A histidine on a β-strand, with proline-bearing loops and an acidic helix nearby, marks the binding site on ribulose-phosphate 3-epimerase from Bacillota. The binder is a helical miniprotein of 74 residues. All structures and effects on binding are computed predictions, not measurements.

Target sequence: MQNYIIPSLASANQLCLGTEAELVEQKGYSELHLDIEDGNFIHNITFGERTLLSLRNVSPLHFNVHLMVTEPVAYLPLLKKLSPCSVFFHAESTQHIAEFLSLFEENNITVGLAFLPFTALNNYAYLIQRCHSILLMTSEPDGKNQCFIDTMVDKIKKASQDFPQQAIWTDGGISFNRAKTLLSAGVKKVVIGRDFFSNL

Starting binder: MEAEEDLRELRELIRRNPDNPRIQYYIAFYTGRNPQKYYEAIENDEDARLFVALMRRLKREYRRRGLPVAEIFA

Computed backbone of the complex, before any changes:
């Protein structure tokens, strides 16, 4: 069991999520990565609210919720019910990032910013410094192509140098073997889906 | 008898690990307190691994008997 690996439930057998979460716990992991995709920000739909609430009811794992949605603050009522949890919302989803960070913080929800592969971080520095963690996507979030983008390694290294106080998470097309390399680049947490559940 | 021994072992793990973040996370979660503050400090260790294994067995047994899981920590 490797504490820096965060299993992504979107890659589990969707017909038995409770059993899959139990196996993750049995293997010694402490957290699940849960993508919420609304069909608008991402051309795919993942978990509904009733599914996530049902999961919370049977699993003690910490939930890391990845909001790939056009209206992140609309999920605040759900996130309060999913506690203990943390959330990433996409910087590209709104021009009101500072307001949304404050809103999540005022509601005692640990919040960080997520970034698509094409989004440069430099103009977001003052917002990133308010976060404990940021998530850098390493594949295109198109719902069908999840190949790791090799040039994201340079973006990760730059982010690690520029934001040494923030824990860097990565998500997208990552195998167990690549996860080790990403730790060397300065990553603190690695989201793994397909490679995790194919070996579960 | 097996549940009684599991409970005894769990209580011993709690006693000798009063500051273990993973153990404290589980206690907080199942007793209705806020476990969030323990999550960041969770690390791999043998006693935490044993605690989780015992907790999973006890949780199943308490649910089978219709007992609240929080009573494990009573």
């Amino acid at each position: 069991m490797q504490n820096y690996i965060i299993p992504s439930l979107a890659s589990a057998n969707q017909l038995c999520l409770g059993t899959e979460a139990e196996l993750v716990e049995q293997k010694g992991y402490s957290e699940l990565h849960l993508d919420i995709e609304d069909g608008n920000f991402i051309h795919n739909i993942t978990f509904g609210e009733r599914t996530l609430l049902s999961l919370r009811n049977v699993s003690p794992l910490h939930f890391n919720v990845h909001l790939m949605v056009t209206e992140p603050v609309a999920y605040l009522p759900l996130l309060k019910k999913l506690s203990p949890c943390s959330v990433f919302f996409h910087a590209e989803s709104t021009q009101h990032i500072a307001e949304f960070l404050s809103l999540f913080e005022e509601n005692n929800i640990t919040v960080g910013l997520a970034f698509l592969p094409f989004t440069a971080l430099n103009n977001y520095a003052y917002l990133i410094q308010r976060c404990h963690s940021i998530l850098l996507m390493t594949s295109e979030p198109d719902g069908k192509n999840q190949c790791f983008i090799d040039t994201m390694v340079d973006k990760i290294k730059k982010a690690s140098q520029d934001f040494p106080q923030q824990a860097i998470w990565t998500d997208g097309g990552i195998s167990f073997n690549r996860a080790k390399t990403l730790l060397s680049a300065g990553v603190k947490k690695v989201v793994i889906g397909r490679d995790f559940f194919s070996n579960l | 008898m097996e549940a009684e021994e599991d409970l005894r072992e769990l209580r011993e793990l709690i006693r000798r690990n009063p500051d273990n973040p993973r153990i404290q996370y589980y206690i907080a979660f199942y007793t209705g307190r806020n476990p969030q503050k323990y999550y960041e400090a969770i690390e791999n260790d043998e006693d935490a691994r044993l605690f989780v294994a015992l907790m999973r067995r006890l949780k199943r047994e308490y649910r089978r008997r219709g007992l609240p899981v929080a009573e494990i920590f009573a």

Each trial modifies the incumbent, the best design so far. Target residues are labelled as such, and all others belong to the binder.

## Trial 1: R22Y/I42Y/N44P

R22, on helix 2, hydrogen-bonds to the backbone of target G28 and Y29. In a loop, I42 rests against target S30, while N44 contacts target M1 and bonds to its backbone. The set is predicted to lose by a wide margin. The variant cannot be placed reliably, so no single change can be blamed.

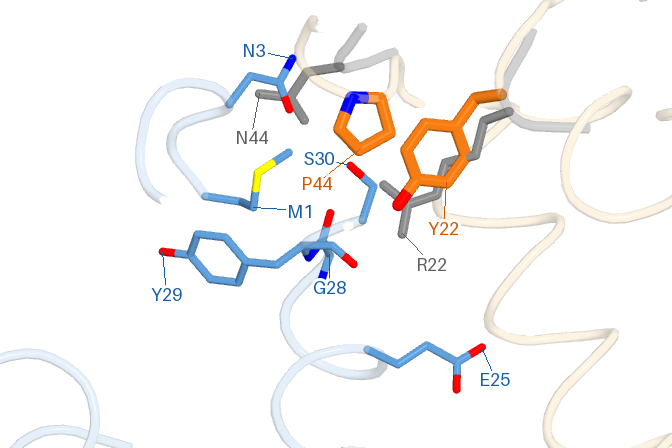
R22Y and N44P are overlaid on the incumbent's pose near target M1, G28 and Y29, with old side chains gray, new ones orange and target residues blue. In every panel, a dashed line is a polar contact in that particular model; the text goes by what most predictions agree on, which may be fewer bonds.

## Trial 2: R22Y/Y39R

Tyrosine again replaces the backbone-binding R22, while arginine replaces Y39 of helix 3, which hydrogen-bonds to target E31 and lies against target E31 and H62. With these changes, the predicted complex is much weaker. No dependable pose emerges, so offering target E31 an opposite charge appears insufficient in this combination.

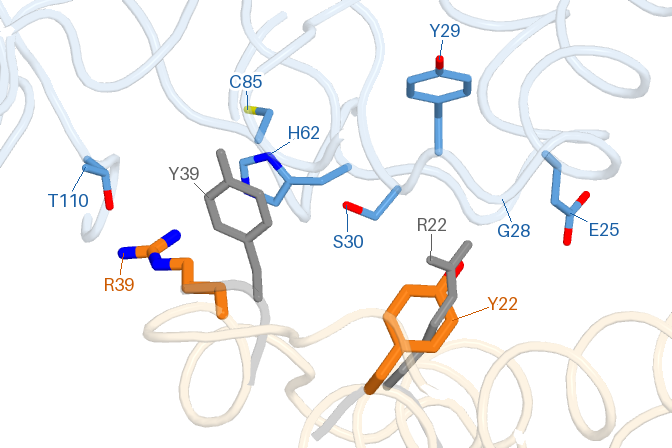
Y39R and R22Y are overlaid on the incumbent's pose near target G28, S30 and H62.

## Trial 3: Y25W/E43Q/V52K

Y25, on helix 2, hydrogen-bonds to the backbone of target P60 and H62 and leans on target P84. Loop residue E43 grazes target N3, and V52 on helix 4 meets target E25. The computed effect on binding is strongly unfavorable. The pose is uncertain, but tryptophan may be unable to reproduce the bonds of the tyrosine hydroxyl.

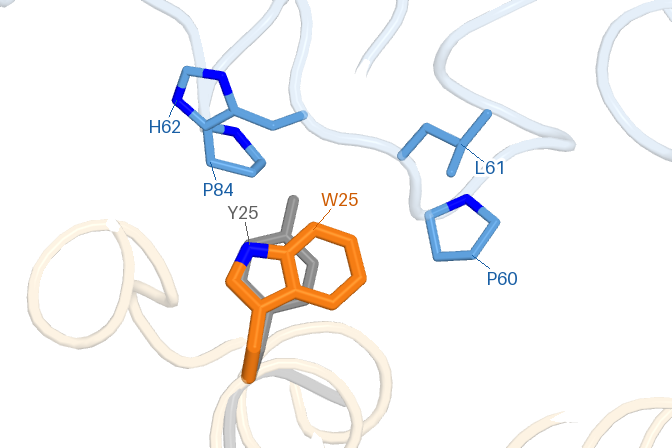
Y25W is overlaid on the incumbent's pose near target P60, H62 and P84.

## Trial 4: Y30M/Q36N

Y30, on helix 2, covers target P60. Q36, on helix 3, hydrogen-bonds to target H62 and the backbone of target C85. This pair is a heavy loser for predicted binding. No reliable pose results; the shorter amide may fall short of its partners, or the proline may need an aromatic cover.

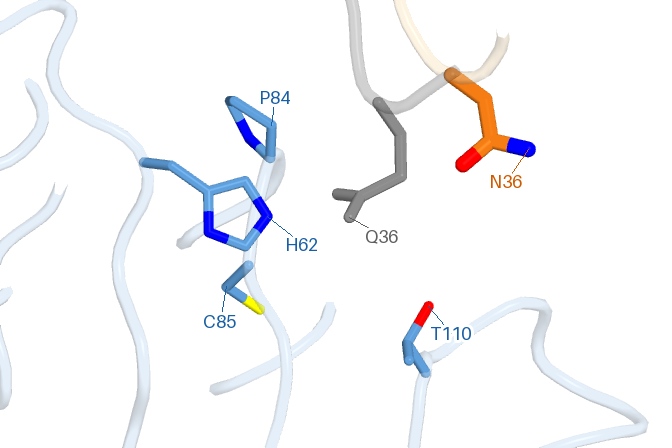
Q36N is overlaid on the incumbent's pose near target H62, P84 and C85.

## Trial 5: Y26R/Q36R

Y26, on helix 2, hydrogen-bonds to target E25 and contacts target P60, while Q36 links target H62 and C85. When both become arginine, the modelled complex is far weaker. Its geometry is unresolved, though long, charged side chains plausibly fit poorly where a ring and a neutral amide sat.

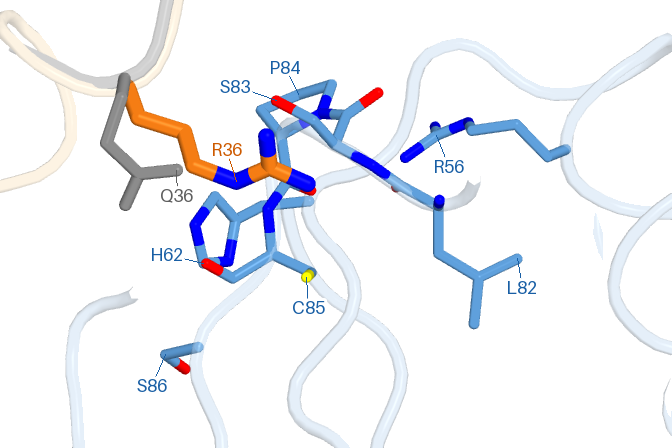
Q36R is overlaid on the incumbent's pose near target H62, P84 and C85.

## Trial 6: R22M/Y39F

These changes remove the arginine that binds the backbone of target G28 and Y29 and the hydroxyl that binds target E31. The predicted effect on binding is favorable, and the variant becomes the incumbent.

M22 makes no lasting contact. F39 lies against target S30, E31 and H62, and Q36 gains contact with target P84. The ring at position 39 probably matters more than its hydroxyl, which is costly to pull out of water, although neither change is tested alone.

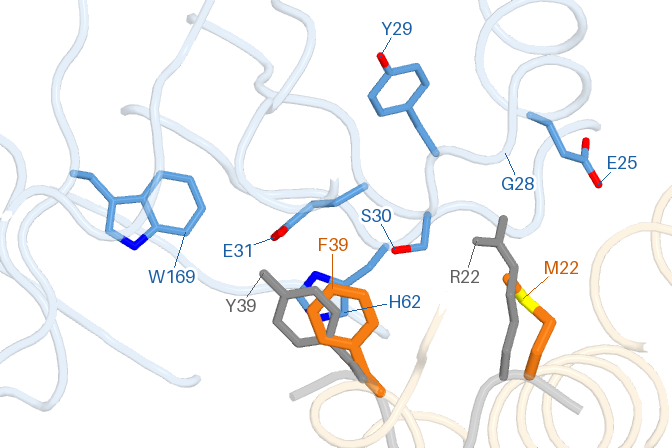
Y39F and R22M appear with target G28, Y29, S30, E31 and H62.

## Trial 7: F39M/R63K

F39 spans target S30, E31 and H62, and R63 on helix 4 brushes target N57 and V58. The pair loses heavily in predicted binding. M39 keeps target E31 and H62 but gives up target S30, and K63 only skims target N57. Y25 gains packing against target H62, while Q36 loses target P84. A flexible chain may support this patch less well than a flat ring, though these modest shifts do not fully explain so large a drop.

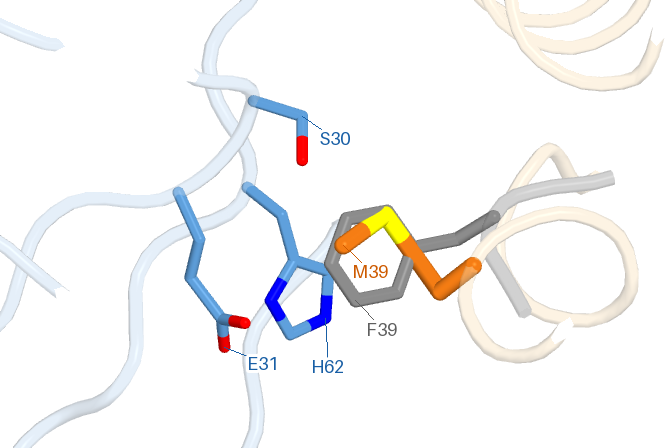
F39M appears with target S30, E31 and H62.

## Trial 8: P35I/F39V/N44Y

Loop residue P35 touches target P84, F39 covers target S30, E31 and H62, and N44 rests on target M1. When all three are replaced, the predicted complex is much weaker. The binder finds no settled position. Valine's short reach and the loss of a loop-stiffening proline are both possible causes.

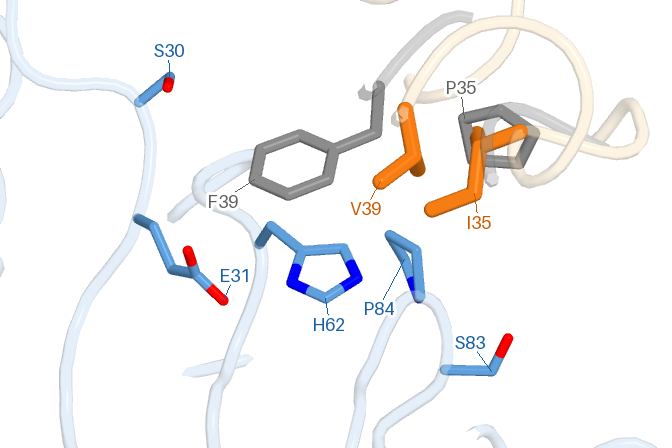
F39V and P35I are overlaid on the incumbent's pose near target E31, H62 and P84.

## Trial 9: Y25F/F39L/N44H

Y25 bonds to the backbone of target P60 and H62, F39 also adjoins that histidine, and N44 meets target M1. The expected effect on binding is strongly unfavorable. No trustworthy pose is available, but phenylalanine lacks the hydroxyl for those backbone bonds, and leucine may be a poor substitute for a ring.

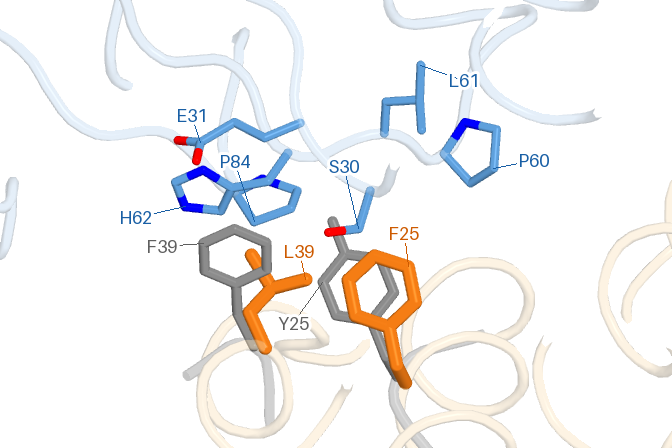
Y25F and F39L are overlaid on the incumbent's pose near target E31, P60 and H62.

## Trial 10: F39H/N44M/R63Q

F39 sits on target S30, E31 and H62, N44 contacts target M1, and R63 lightly touches target N57 and V58. The combination is predicted to lose by a large margin. Placement is uncertain. Histidine retains a ring but may be too polar here, an inference clouded by the accompanying changes.

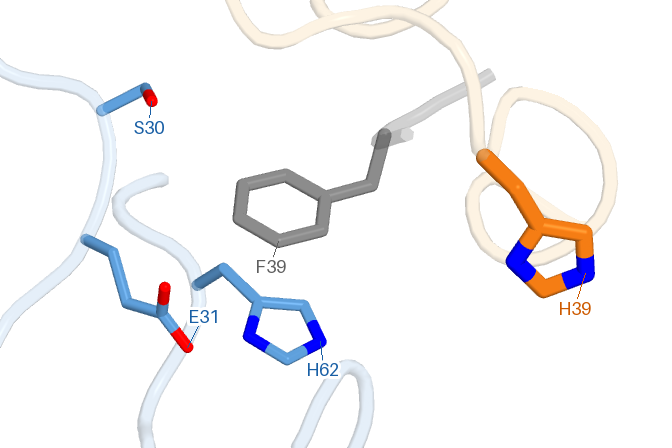
F39H is overlaid on the incumbent's pose near target S30, E31 and H62.

## Trial 11: Q36W/F39S

Q36 and F39 both engage target H62, the first by hydrogen bonding and the second by packing. With tryptophan and serine in their places, the computed complex is far weaker. It has no well-defined pose. Added bulk at position 36 probably cannot replace the amide's bonds or the ring missing from position 39.

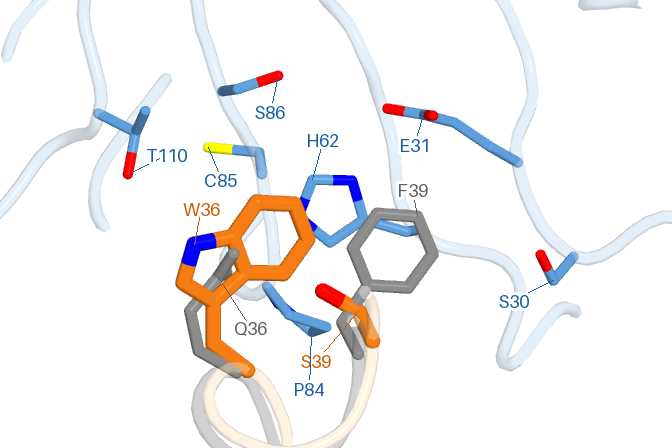
Q36W and F39S are overlaid on the incumbent's pose near target E31, H62 and C85.

## Trial 12: F39P/R56F

F39 covers target S30, E31 and H62, while R56 on binder helix 4 lies along target E25 and Q26. The predicted effect on binding is strongly unfavorable.

P39 loses steady contact, F56 meets target E22, L23 and Q26, and the binder shifts. New contacts form, including a hydrogen bond from Y30 to target E25, but Y26 loses its bond to that residue and Y25 its bond to the target H62 backbone. Proline may distort helix 3 as well as vacating the patch.

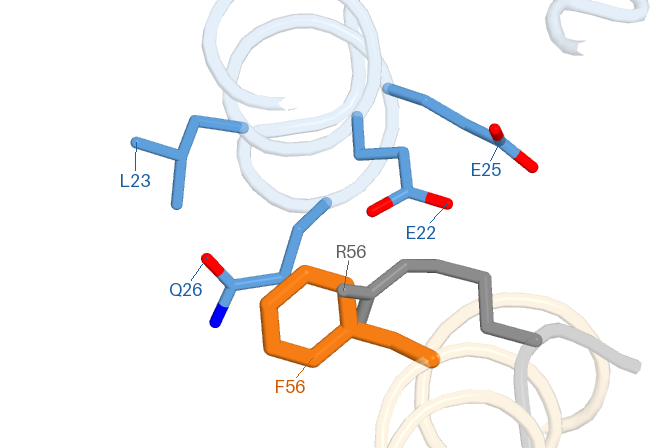
R56F appears with target E22, L23, E25 and Q26.

## Trial 13: R56L/K59R

On helix 4, R56 contacts target E25 and Q26 without a salt bridge, whereas K59 forms one with target E25. The pair is a winner for predicted binding, and both changes are carried forward.

L56 nestles against target E22, E25 and Q26, and R59 forms salt bridges with target E22 and E25. Y26 gains packing against target E25, and R63 a hydrogen bond to the target V58 backbone. Leucine plausibly suits the aliphatic stems of these polar side chains while arginine's broad tip spans their charges, but the two contributions are not separated.

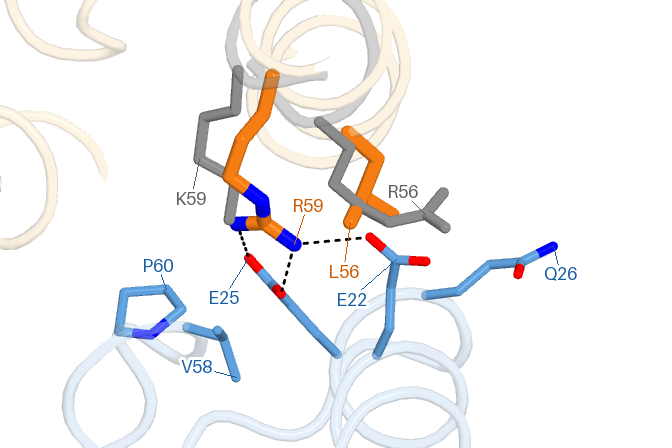
R56L and K59R appear with target E22, E25 and Q26.

## Trial 14: M1S/M22R/A48S

The binder's terminal M1 and helix 4 residue A48 have no stable target contact, and M22 only grazes target S30. When these changes are introduced, the predicted complex is tighter, and the variant becomes the incumbent.

Neither serine engages the target, while the restored R22 hydrogen-bonds to the target G28 backbone. That bond is the most visible explanation, although indirect effects of the serines cannot be excluded.

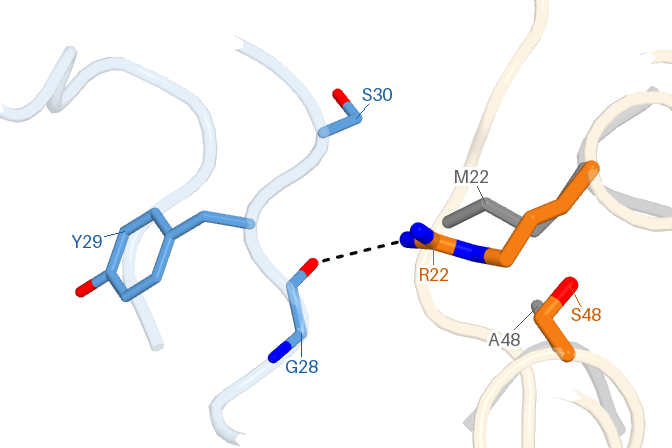
M22R and A48S appear with target G28, Y29 and S30.

## Trial 15: F29N/F39K/I42T

F29, on helix 2, sits among target R56, S59, P60 and P84. F39 covers target S30, E31 and H62, and I42 also touches target S30. The computed effect on binding is strongly unfavorable. No credible pose remains, probably because polar side chains replace so much nonpolar packing surface at once.

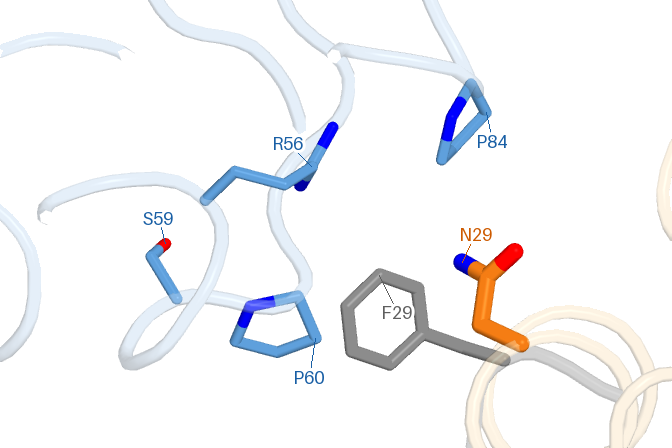
F29N is overlaid on the incumbent's pose near target R56, S59, P60 and P84.

## Trial 16: Y25M/I42A/N44Y

Y25 bonds to the backbone of target P60 and H62, while I42 and N44 rest on target S30 and M1, respectively. The set is a heavy loser for predicted binding.

M25 merely brushes target S30, and A42 disengages. Y44 contacts target M1, K27 and G28 and bonds to the target Q26 backbone. However, Q36 loses its bond to target C85, and V52 and L56 leave target E25. New contacts at the rim apparently cannot offset losses at the centre.

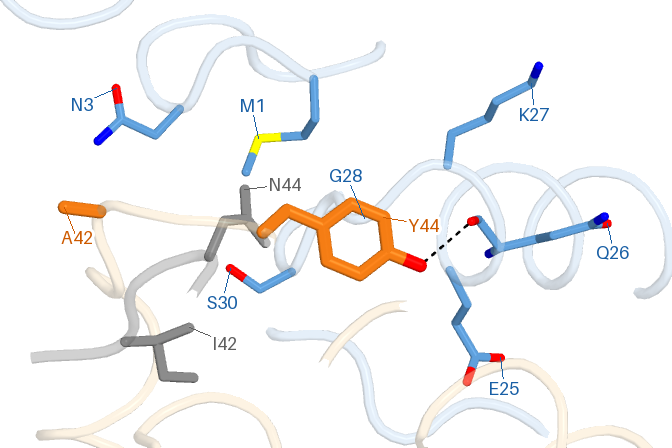
N44Y and I42A appear with target M1, Q26, K27, G28 and S30.

## Trial 17: Y25M/Y26V/L56K

Y25 holds the backbone of target P60 and H62, Y26 engages target E25 and P60, and L56 lies against target E22, E25 and Q26. With all three changed, the modelled complex is much weaker. The pose is unresolved, but losing both tyrosines likely outweighs any attraction between lysine and the acidic helix.

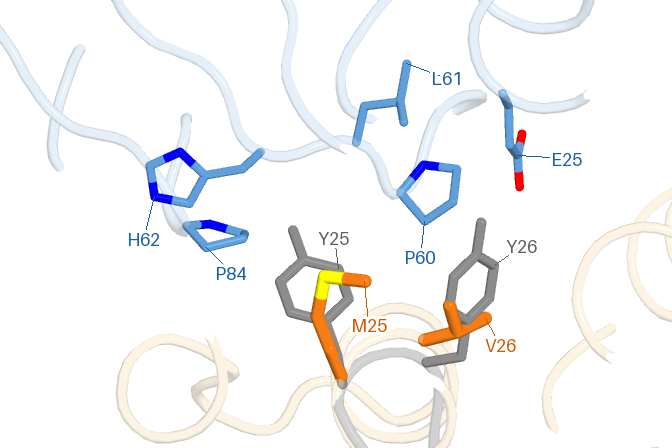
Y25M and Y26V are overlaid on the incumbent's pose near target E25, P60, H62 and P84.

## Resulting design and site preferences

The best design comes from trial 14 and is predicted to bind far better than the start. It carries M1S/Y39F/A48S/R56L/K59R, with position 22 returned to arginine.

Final binder: SEAEEDLRELRELIRRNPDNPRIQYYIAFYTGRNPQKYFEAIENDEDSRLFVALMLRLRREYRRRGLPVAEIFA

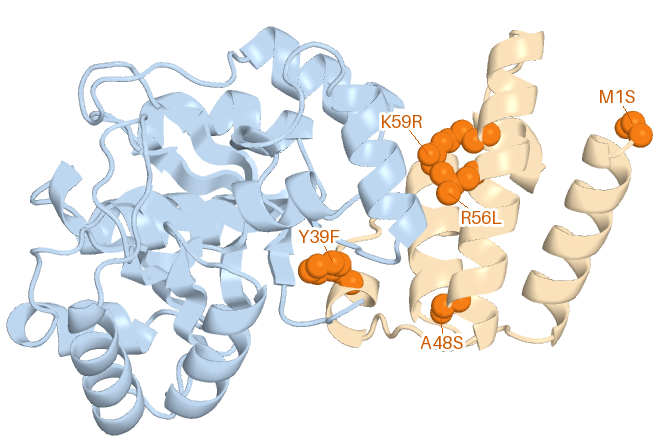
The final complex shows the target in pale blue and the binder in pale orange, with side chains that differ from the start as orange spheres.

Because every trial combines changes, preferences at single positions are inferences. The predictions favor an aromatic face on helix 2, with Y25, Y26, F29 and Y30 gathered around target P60 and P84, and with tyrosine hydroxyls at positions 25 and 26 for hydrogen bonding. Beside target H62, they favor glutamine at position 36 and phenylalanine at 39. Against the acidic helix, they favor leucine at 56 for packing and arginines at 59 and 60 for salt bridges, while arginines at 22 and 63 reach the backbone of target loops.

The changes to avoid are those that disturb this centre. Every variant that replaces Y25, Y26, Q36 or F39 is predicted to bind much worse, even when it adds complementary charge or new contacts at the edge.